Student: The target is a bacterial DNA-directed DNA polymerase, or possibly one domain of it: MRRQALALIEVAVVRDPGQGYELSLSYPSSGARALIPLCTFIEEWLRDLGAIVSGAGDRVFNFDERSHLQELVARTSIRGPEIVLALTEVEQARELARGNVNPQLIINGLVRNLRRRLIAT
The starting nanobody, numbered sequentially, is: QVQLQESGGGLVQAGGSLRLSCAAAGRISSNTVLGWFRQAPGKEREFVGTMLRSSGYTYYADSVKGRFIISRDNAKNTVYLQMNSLKPEDTAVYYCAAIIPKPGSSDEDYYWGQGTQVTVSS

Computed backbone of the complex, before any changes:
């Protein structure tokens, strides 16, 4: 799930919104609570992005992907204050998963909300 | 509704330290972002730093990074701003904010305290 979480973030910050819908279709329709570990990995990746934006990229947890995350930040111009708001969207997605909301709706909503927080104005 | 009350402002010499407090009253969820902003005379209000209440994750403006530390006391529903190595350019009214996002929406509610004056003399 660690790589699936990174892929979700990449779809969110990519400029093509149609890929968010395609990603939501790739997730199983089994119980929404299976998304809870995914949310934990997404939070970890977002904290790593925050570390890179703040100049502390040597402290990323996912060291094996540090260079990739640095390129992602440089290309997308992700802003540091928006990372905190992005984390609130992941917390909401976790709460929806606990409430057994349709998992494809959760994923599609999360991709849109992460994009809105991190990229779009 | 959330009510915020800042305290701890005052006059301090350059290089000194000061600790601001922000007491929050009302319903505060784990999804609340608590933050500090400041406004110098004749300038726009600027971001200082924020904390996600649930995890304690913080983010700081470049101008204060390494000198200011946000902390919390969940039992007292209070957030703090420890300001170290103060400079004259830190002189401003400091505002506590509570940012309550509406998940799945582009809207969030901002709640502001009335502010506390910090004056750093040279």
């Amino acid at each position: 799930m660690r790589r699936q979480a990174l892929a979700l973030i990449e779809v969110a910050v990519v400029r093509d919104p149609g890929q968010g819908y395609e990603l939501s279709l790739s997730y199983p329709s089994s119980g929404a609570r299976a998304l809870i570990p995914l949310c934990t990995f997404i939070e970890e990746w977002l904290r790593d992005l925050g570390a890179i934006v703040s100049g502390a990229g040597d402290r990323v947890f996912n060291f094996d992907e540090r260079s990739h995350l640095q390129e992602l930040v440089a290309r997308t111009s992700i802003r540091g204050p928006e990372i905190v708001l992005a984390l609130t969207e992941v917390e909401q997605a976790r709460e929806l998963a606990r409430g057994n909301v349709n998992p494809q709706l959760i994923i599609n909503g999360l991709v849109r909300n992460l994009r809105r927080r991190l990229i779009a104005t | 509704q959330v009510q915020l009350q800042e305290s701890g402002g005052g006059l301090v010499q350059a290089g000194g330290s000061l600790r601001l407090s922000c007491a929050a009253a009302g319903r505060i969820s784990s999804n609340t972002v608590l933050g500090w902003f400041r406004q110098a005379p004749g300038k726009e209000r600027e971001f200082v730093g924020t904390m996600l209440r649930s995890s304690g994750y913080t983010y700081y403006a470049d101008s204060v990074k390494g000198r200011f530390i946000i902390s919390r006391d969940n039992a007292k529903n209070t957030v703090y701003l420890q300001m170290n190595s103060l400079k004259p350019e830190d002189t401003a009214v400091y505002y506590c904010a509570a940012i309550i996002p509406k998940p799945g929406s582009s809207d969030e509610d901002y709640y502001w305290g009335q502010g506390t004056q910090v004056t750093v003399s040279s």

Tutor: All the structures and outcomes here are model predictions, untested by experiment.

Student: The first step makes S105T and E108Y in the binder's CDR3. The backbone of S105 hydrogen-bonds to target R116, and E108 forms a salt bridge with target R117. What happens?

Tutor: Predicted affinity falls sharply, and the model cannot place the binder reliably. Losing the salt bridge or adding a branched side chain at 105 could be responsible, but the pair cannot be separated.

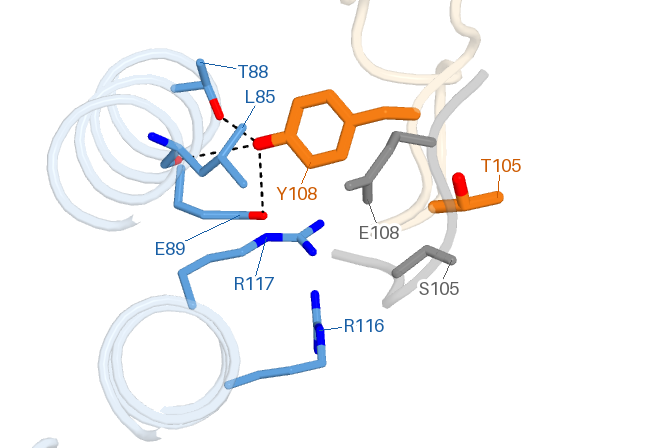
S105T and E108Y near target L85, T88, E89, R116 and R117, with old side chains gray, new ones orange and target residues blue. Dashes in these pictures mark polar contacts in a single prediction; a bond that most other predictions lack is treated as absent in the text.

Student: What about S30A in CDR1, where the serine has no stable contact with the target?

Tutor: Predicted binding is unchanged, so the starting design remains the incumbent. Alanine makes no lasting contact either. Some CDR3 contacts shift, with no evident link to this position.

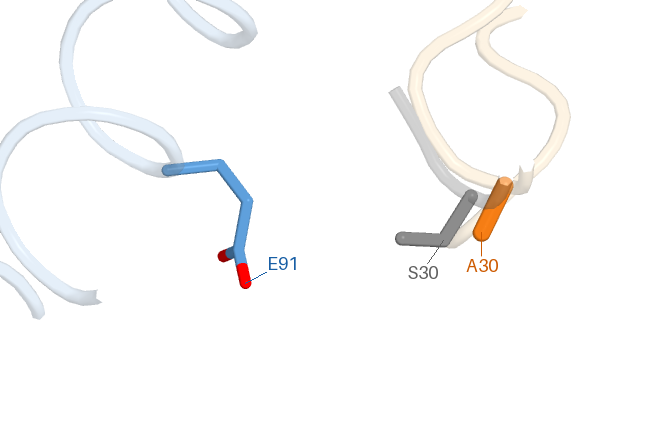
S30A shown with target E91.

Student: P101 in CDR3 rests against target T88. How does P101I fare?

Tutor: It is expected to be a much weaker binder, with no dependable pose. Proline restricts the backbone, so its ring may hold the loop in a shape that isoleucine cannot maintain.

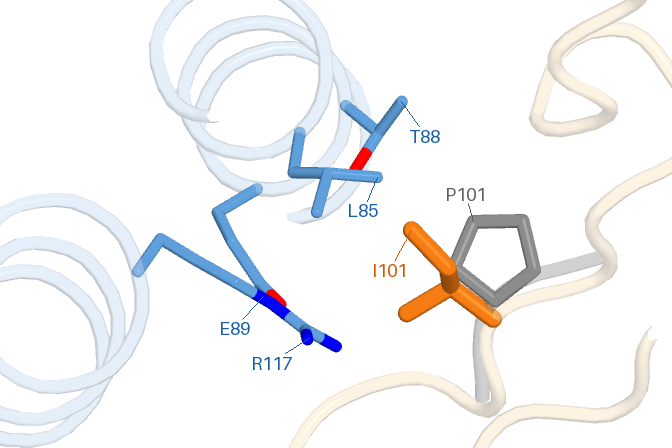
P101I with target L85, T88, E89 and R117.

Student: The binder's S54, in CDR2, hydrogen-bonds to target E91. What does S54A do?

Tutor: Predicted binding is reduced, and the pose becomes uncertain. Alanine is serine without the hydroxyl, which suggests that the bond to the target's carboxylate matters.

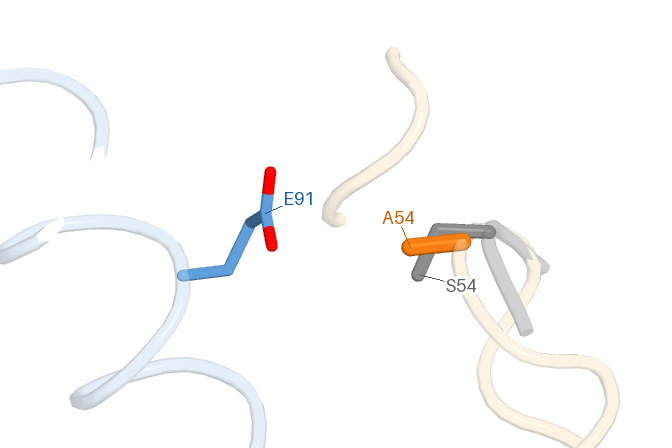
Binder S54A beside target E91.

Student: T50, also in CDR2, only grazes target V84. And T50L?

Tutor: Predicted affinity rises greatly, and this becomes the incumbent. Leucine packs against target P81 and V84. A longer, nonpolar side chain probably covers a hydrophobic patch that threonine left exposed, outweighing the contacts lost between binder Y57 and target I83 and between binder P103 and target Q92.

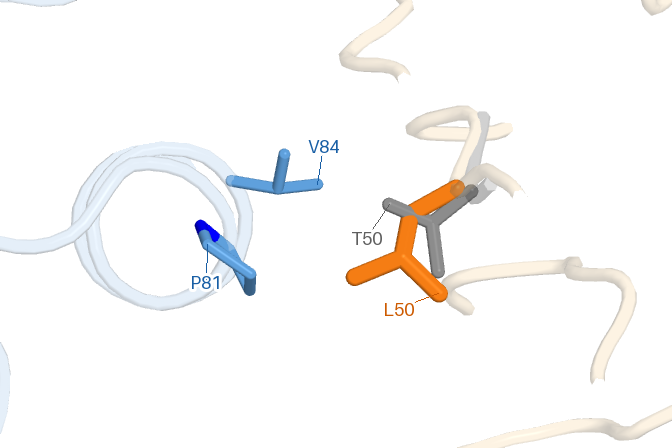
T50L with target P81 and V84.

Student: Next come V33E in CDR1 and S106H in CDR3. The valine lies against target V84, and the serine against target R116.

Tutor: The variant is predicted to bind far more weakly, and no convincing complex emerges. Burying a charge against valine is probably costly, though the bulkier histidine may share the blame.

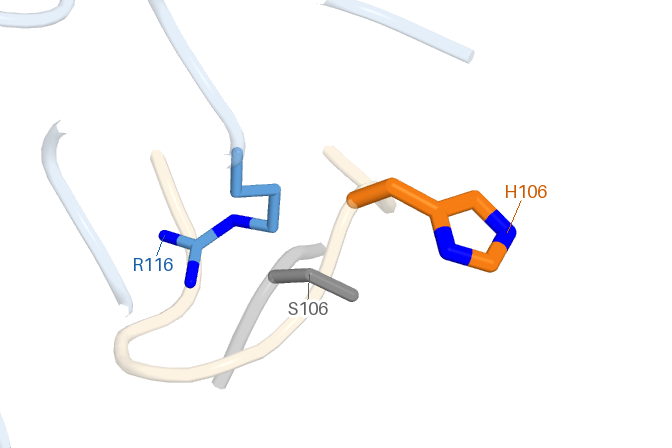
S106H near target R116, with the variant laid onto the earlier design's pose.

Student: What of S106G with D107Q? S106 contacts target R116, while its CDR3 neighbor D107 touches nothing consistently.

Tutor: Predicted binding is improved, and both substitutions carry forward. The glycine backbone hydrogen-bonds to target R117, which the glutamine just brushes. Glycine's flexibility may let the loop settle closer, but neither substitution can take the credit alone.

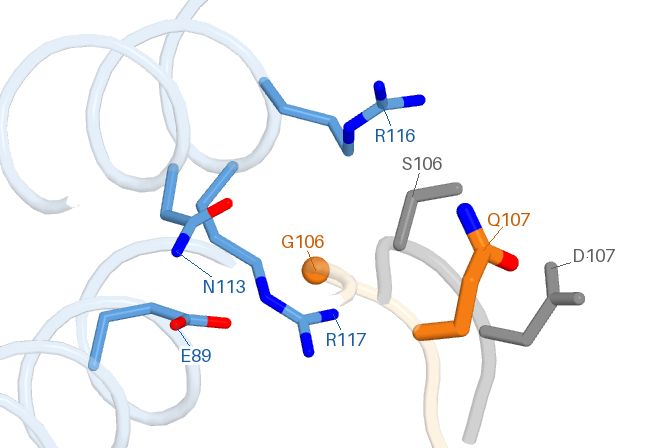
S106G and D107Q with target E89, N113, R116 and R117.

Student: Now take L52G and G106D. L52 in CDR2 packs against target L87 and E91, and G106 has that backbone bond to target R117.

Tutor: There is a large fall in predicted affinity, with no trustworthy pose. Glycine strips away the leucine's packing surface, while aspartate may restrict the loop despite the arginines nearby. Either could account for it.

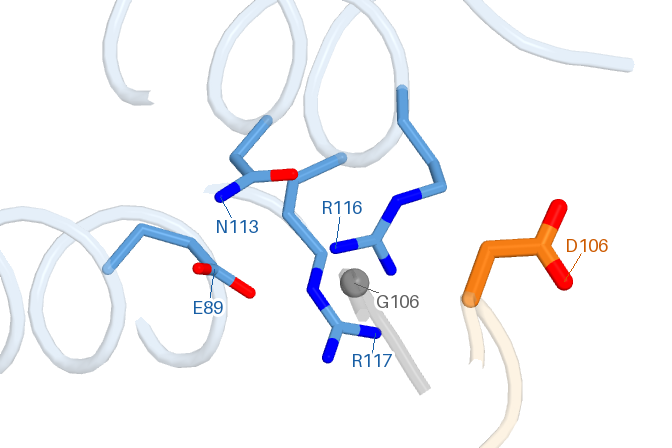
G106D with target E89, N113, R116 and R117.

Student: N31 in CDR1 lightly touches target T88, E91 and Q92, and G104 in CDR3 skims target N113. What follows from N31H and G104Q?

Tutor: This is expected to be a stronger binder, and it takes over as the incumbent. Histidine hydrogen-bonds to target E91 and E95 and packs against E91 and Q92, while glutamine reaches target L96. Both seem to turn glancing contacts into fuller ones, although their shares are unknown.

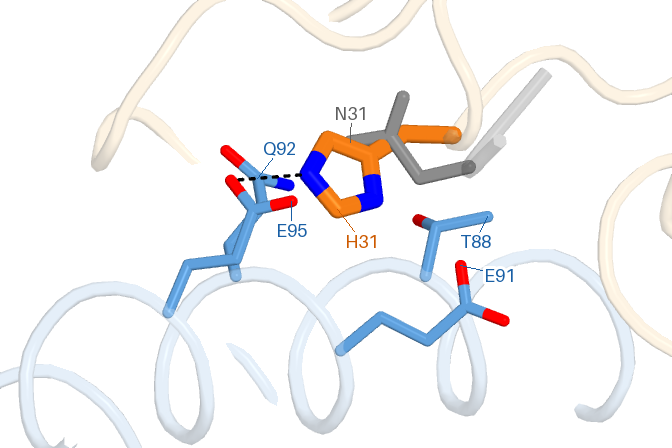
N31H with target T88, E91, Q92 and E95.

Student: In this incumbent, the backbone of G106 hydrogen-bonds to target N113. How about G106L?

Tutor: Predicted affinity falls. Leucine lies against target N113, R116 and R117, but the backbone bond is gone. The loop's conformation here may be worth more than extra side-chain contact.

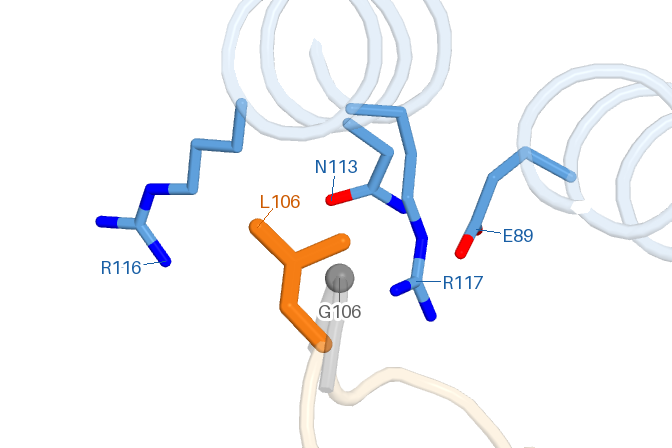
G106L with target E89, N113, R116 and R117.

Student: L50F and Y57S both alter CDR2. L50 covers target P81 and V84, and Y57 lies across target R47, V84 and L87.

Tutor: Predicted binding is greatly reduced, and the binder's position is left unresolved. Phenylalanine may be too bulky for the leucine's space, and serine gives up the tyrosine's broad ring. Their effects cannot be told apart.

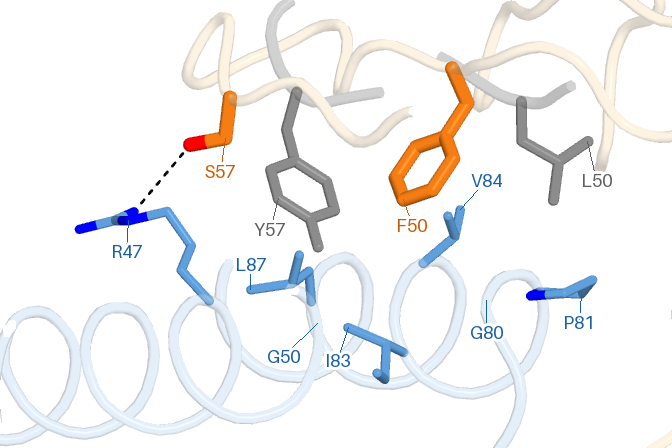
L50F and Y57S with target R47, P81, I83, V84 and L87.

Student: And L52F with P101F? The leucine meets target L87 and E91, and the proline meets target T88.

Tutor: That design is predicted to bind much more weakly, again without a reliable pose. Replacing the proline alone was already costly, so this says little about phenylalanine at 52.

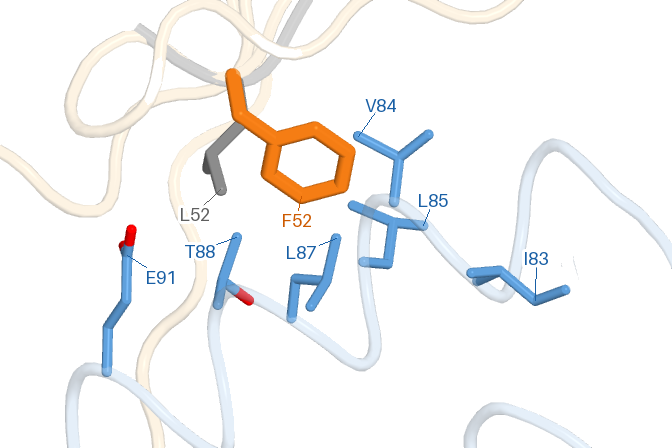
L52F near target V84, L87, T88 and E91, with the variant laid onto the earlier design's pose.

Student: In CDR3, P103 makes slight contact with target Q92, and G106 bonds through its backbone to target N113. What do P103Y and G106E give?

Tutor: The variant is expected to be a weaker binder. Tyrosine reaches target L96 and glutamate rests on target R116 without forming a salt bridge. The backbone bond at 106 disappears, as does binder H31's packing on target Q92. That fits a preference for glycine at 106, though losing the proline may also matter.

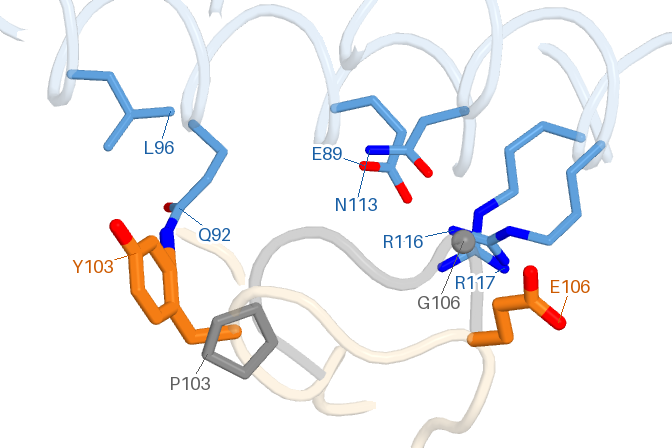
P103Y and G106E with target Q92, L96, N113, R116 and R117.

Student: Y57 spans target R47, V84 and L87. What happens with Y57E?

Tutor: Predicted affinity falls steeply, and the model finds no settled pose. Glutamate could in principle pair with the arginine, but it is a poor partner for valine and leucine. The ring's broad packing is probably what counts, which also fits the step containing Y57S.

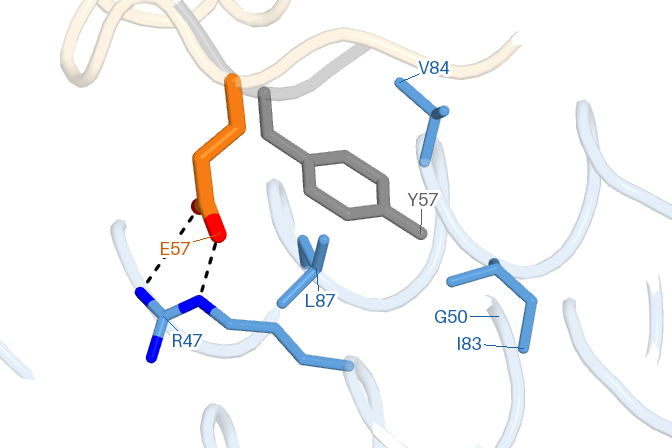
Y57E with target R47, I83, V84 and L87.

Student: Consider Q107Y and E108Y in CDR3. The backbone of Q107 now hydrogen-bonds to target R117, and E108 forms its salt bridge with the same arginine.

Tutor: The pair is predicted to bind more tightly and joins the incumbent. Y107 packs against target R116. Y108 packs against target L85 and R117 and hydrogen-bonds to target T88, E89 and the backbone of L85. Nearby, binder I99 gains contact with target L85, binder P101 shifts from target T88 to Q92, and binder Q104 bonds through its backbone to target N113.

Tyrosine's ring and hydroxyl seem to suit this mixed surface, though neither substitution is isolated. E108Y also appeared in the first step, so that loss may reflect S105T or the different surrounding sequence.

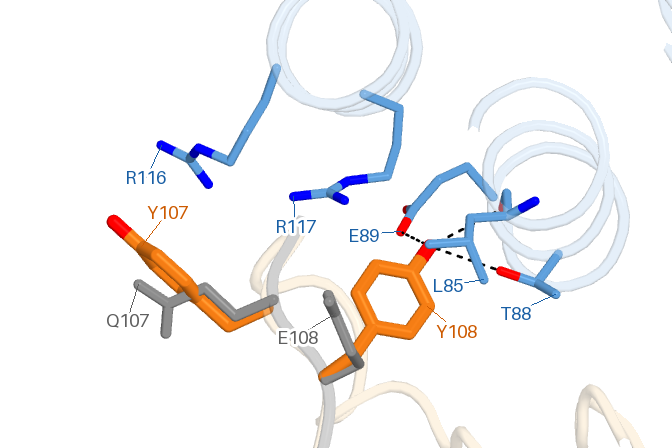
Q107Y and E108Y with target L85, T88, E89, R116 and R117.

Student: What about H31K and Y59W? H31 hydrogen-bonds to target E91 and E95 and also packs on Q92. Y59 in CDR2 sits against target V53, S54, G80 and P81.

Tutor: Predicted binding is reduced. Lysine keeps the packing but trades histidine's hydrogen bonds for a salt bridge with target E95, and tryptophan adds target G50. Meanwhile, binder I99 loses target L85 and binder Q104 loses its bond to target N113. The larger ring might displace the binder, but the contacts do not single out a cause.

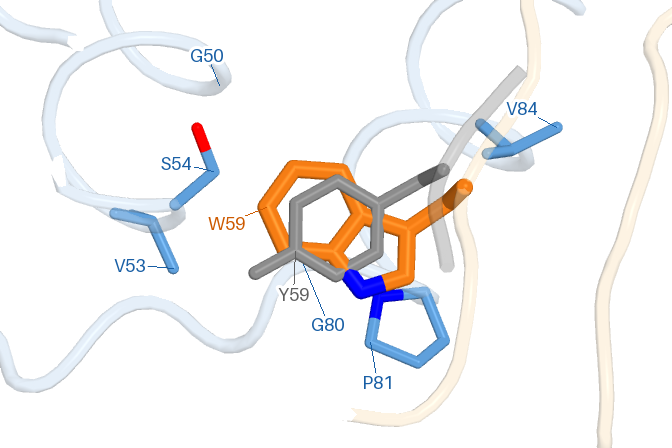
Y59W with target G50, V53, S54, G80, P81 and V84.

Student: L50 packs against target P81 and V84, and K102 in CDR3 hardly reaches target Q92. How do L50N and K102H fare?

Tutor: Predicted affinity falls a long way. Asparagine still touches target V84 and hydrogen-bonds to the backbone of P81, while histidine stays as marginal as lysine. Binder Q104 and Y107 lose contacts with target N113 and R116, respectively. A polar amide on the hydrophobic patch is the likelier cause, given the gain from T50L, but K102H is not ruled out.

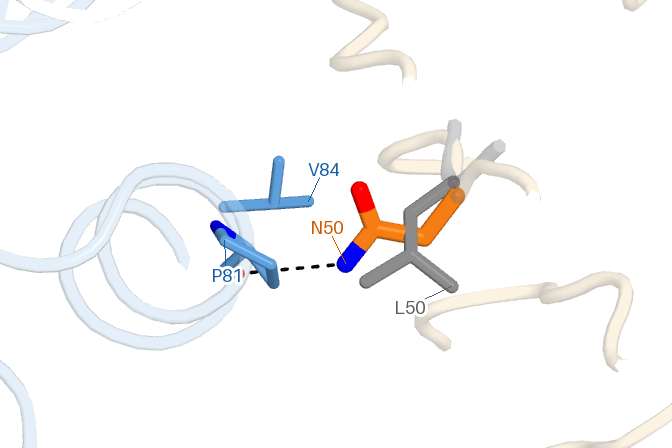
L50N with target P81 and V84.

Student: The binder's S54 hydrogen-bonds to target E91, and P101 rests on target Q92. What do S54H and P101R do?

Tutor: The design is predicted to bind more weakly. Histidine touches target E91 without the hydrogen bond. Arginine packs against target T88, E89 and Q92 and forms a salt bridge with E89, but binder H31, Y59 and I99 each lose some packing. The added contacts apparently do not repay giving up the hydroxyl and the proline ring.

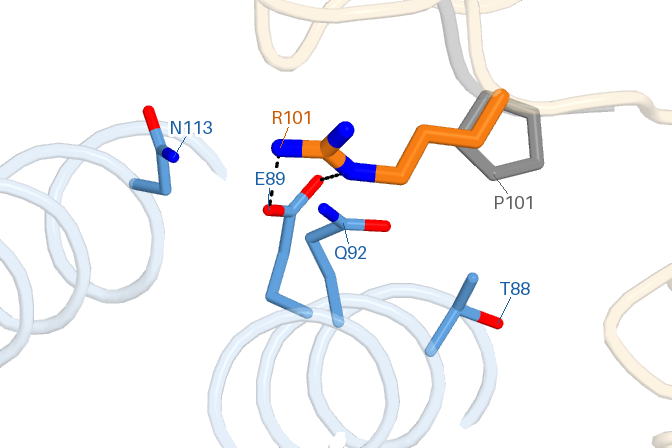
P101R with target T88, E89, Q92 and N113.

Student: Which design comes out best overall?

Tutor: The incumbent, which differs from the start by N31H, T50L, G104Q, S106G, D107Y and E108Y. It is predicted to bind far more tightly than the starting nanobody, and its modelled interface is confident.
Its sequence is: QVQLQESGGGLVQAGGSLRLSCAAAGRISSHTVLGWFRQAPGKEREFVGLMLRSSGYTYYADSVKGRFIISRDNAKNTVYLQMNSLKPEDTAVYYCAAIIPKPQSGYYDYYWGQGTQVTVSS

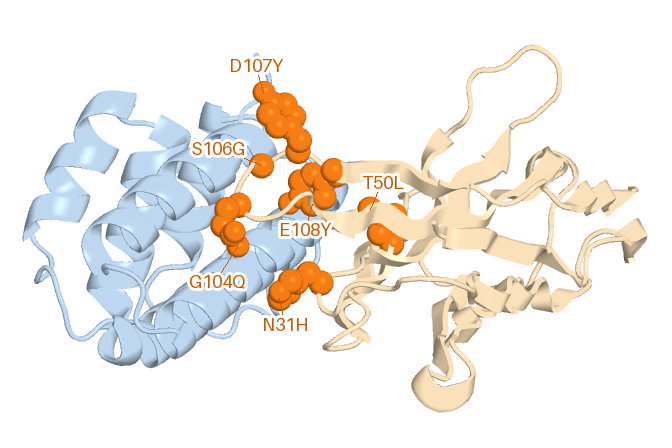
The final complex, with the target pale blue, the binder pale orange and side chains that differ from the start as orange spheres.

Student: So what does this target want from a binder?

Tutor: The predictions favor nonpolar cover over the helical patch around target P81, V84, L85 and L87. Leucine at binder position 50 and tyrosine at 57 have the clearest support, with binder V33, F47, L52 and Y59 completing that surface.

Beside the patch, target E91 and E95 appear to want hydrogen-bond partners, supplied by the binder's S54 and H31. In CDR3, the predictions favor proline at 101 and glycine at 106, probably for loop shape, along with the native S105 and a glutamine at 104 that reaches target L96. Tyrosines at 107 and 108 together suit the surface running from target L85 to R116 and R117.

They argue against charged or polar replacements on the hydrophobic patch, removing the hydroxyl of binder S54, replacing P101 and putting large side chains at 106. Extra contacts or a new salt bridge do not by themselves bring tighter predicted binding.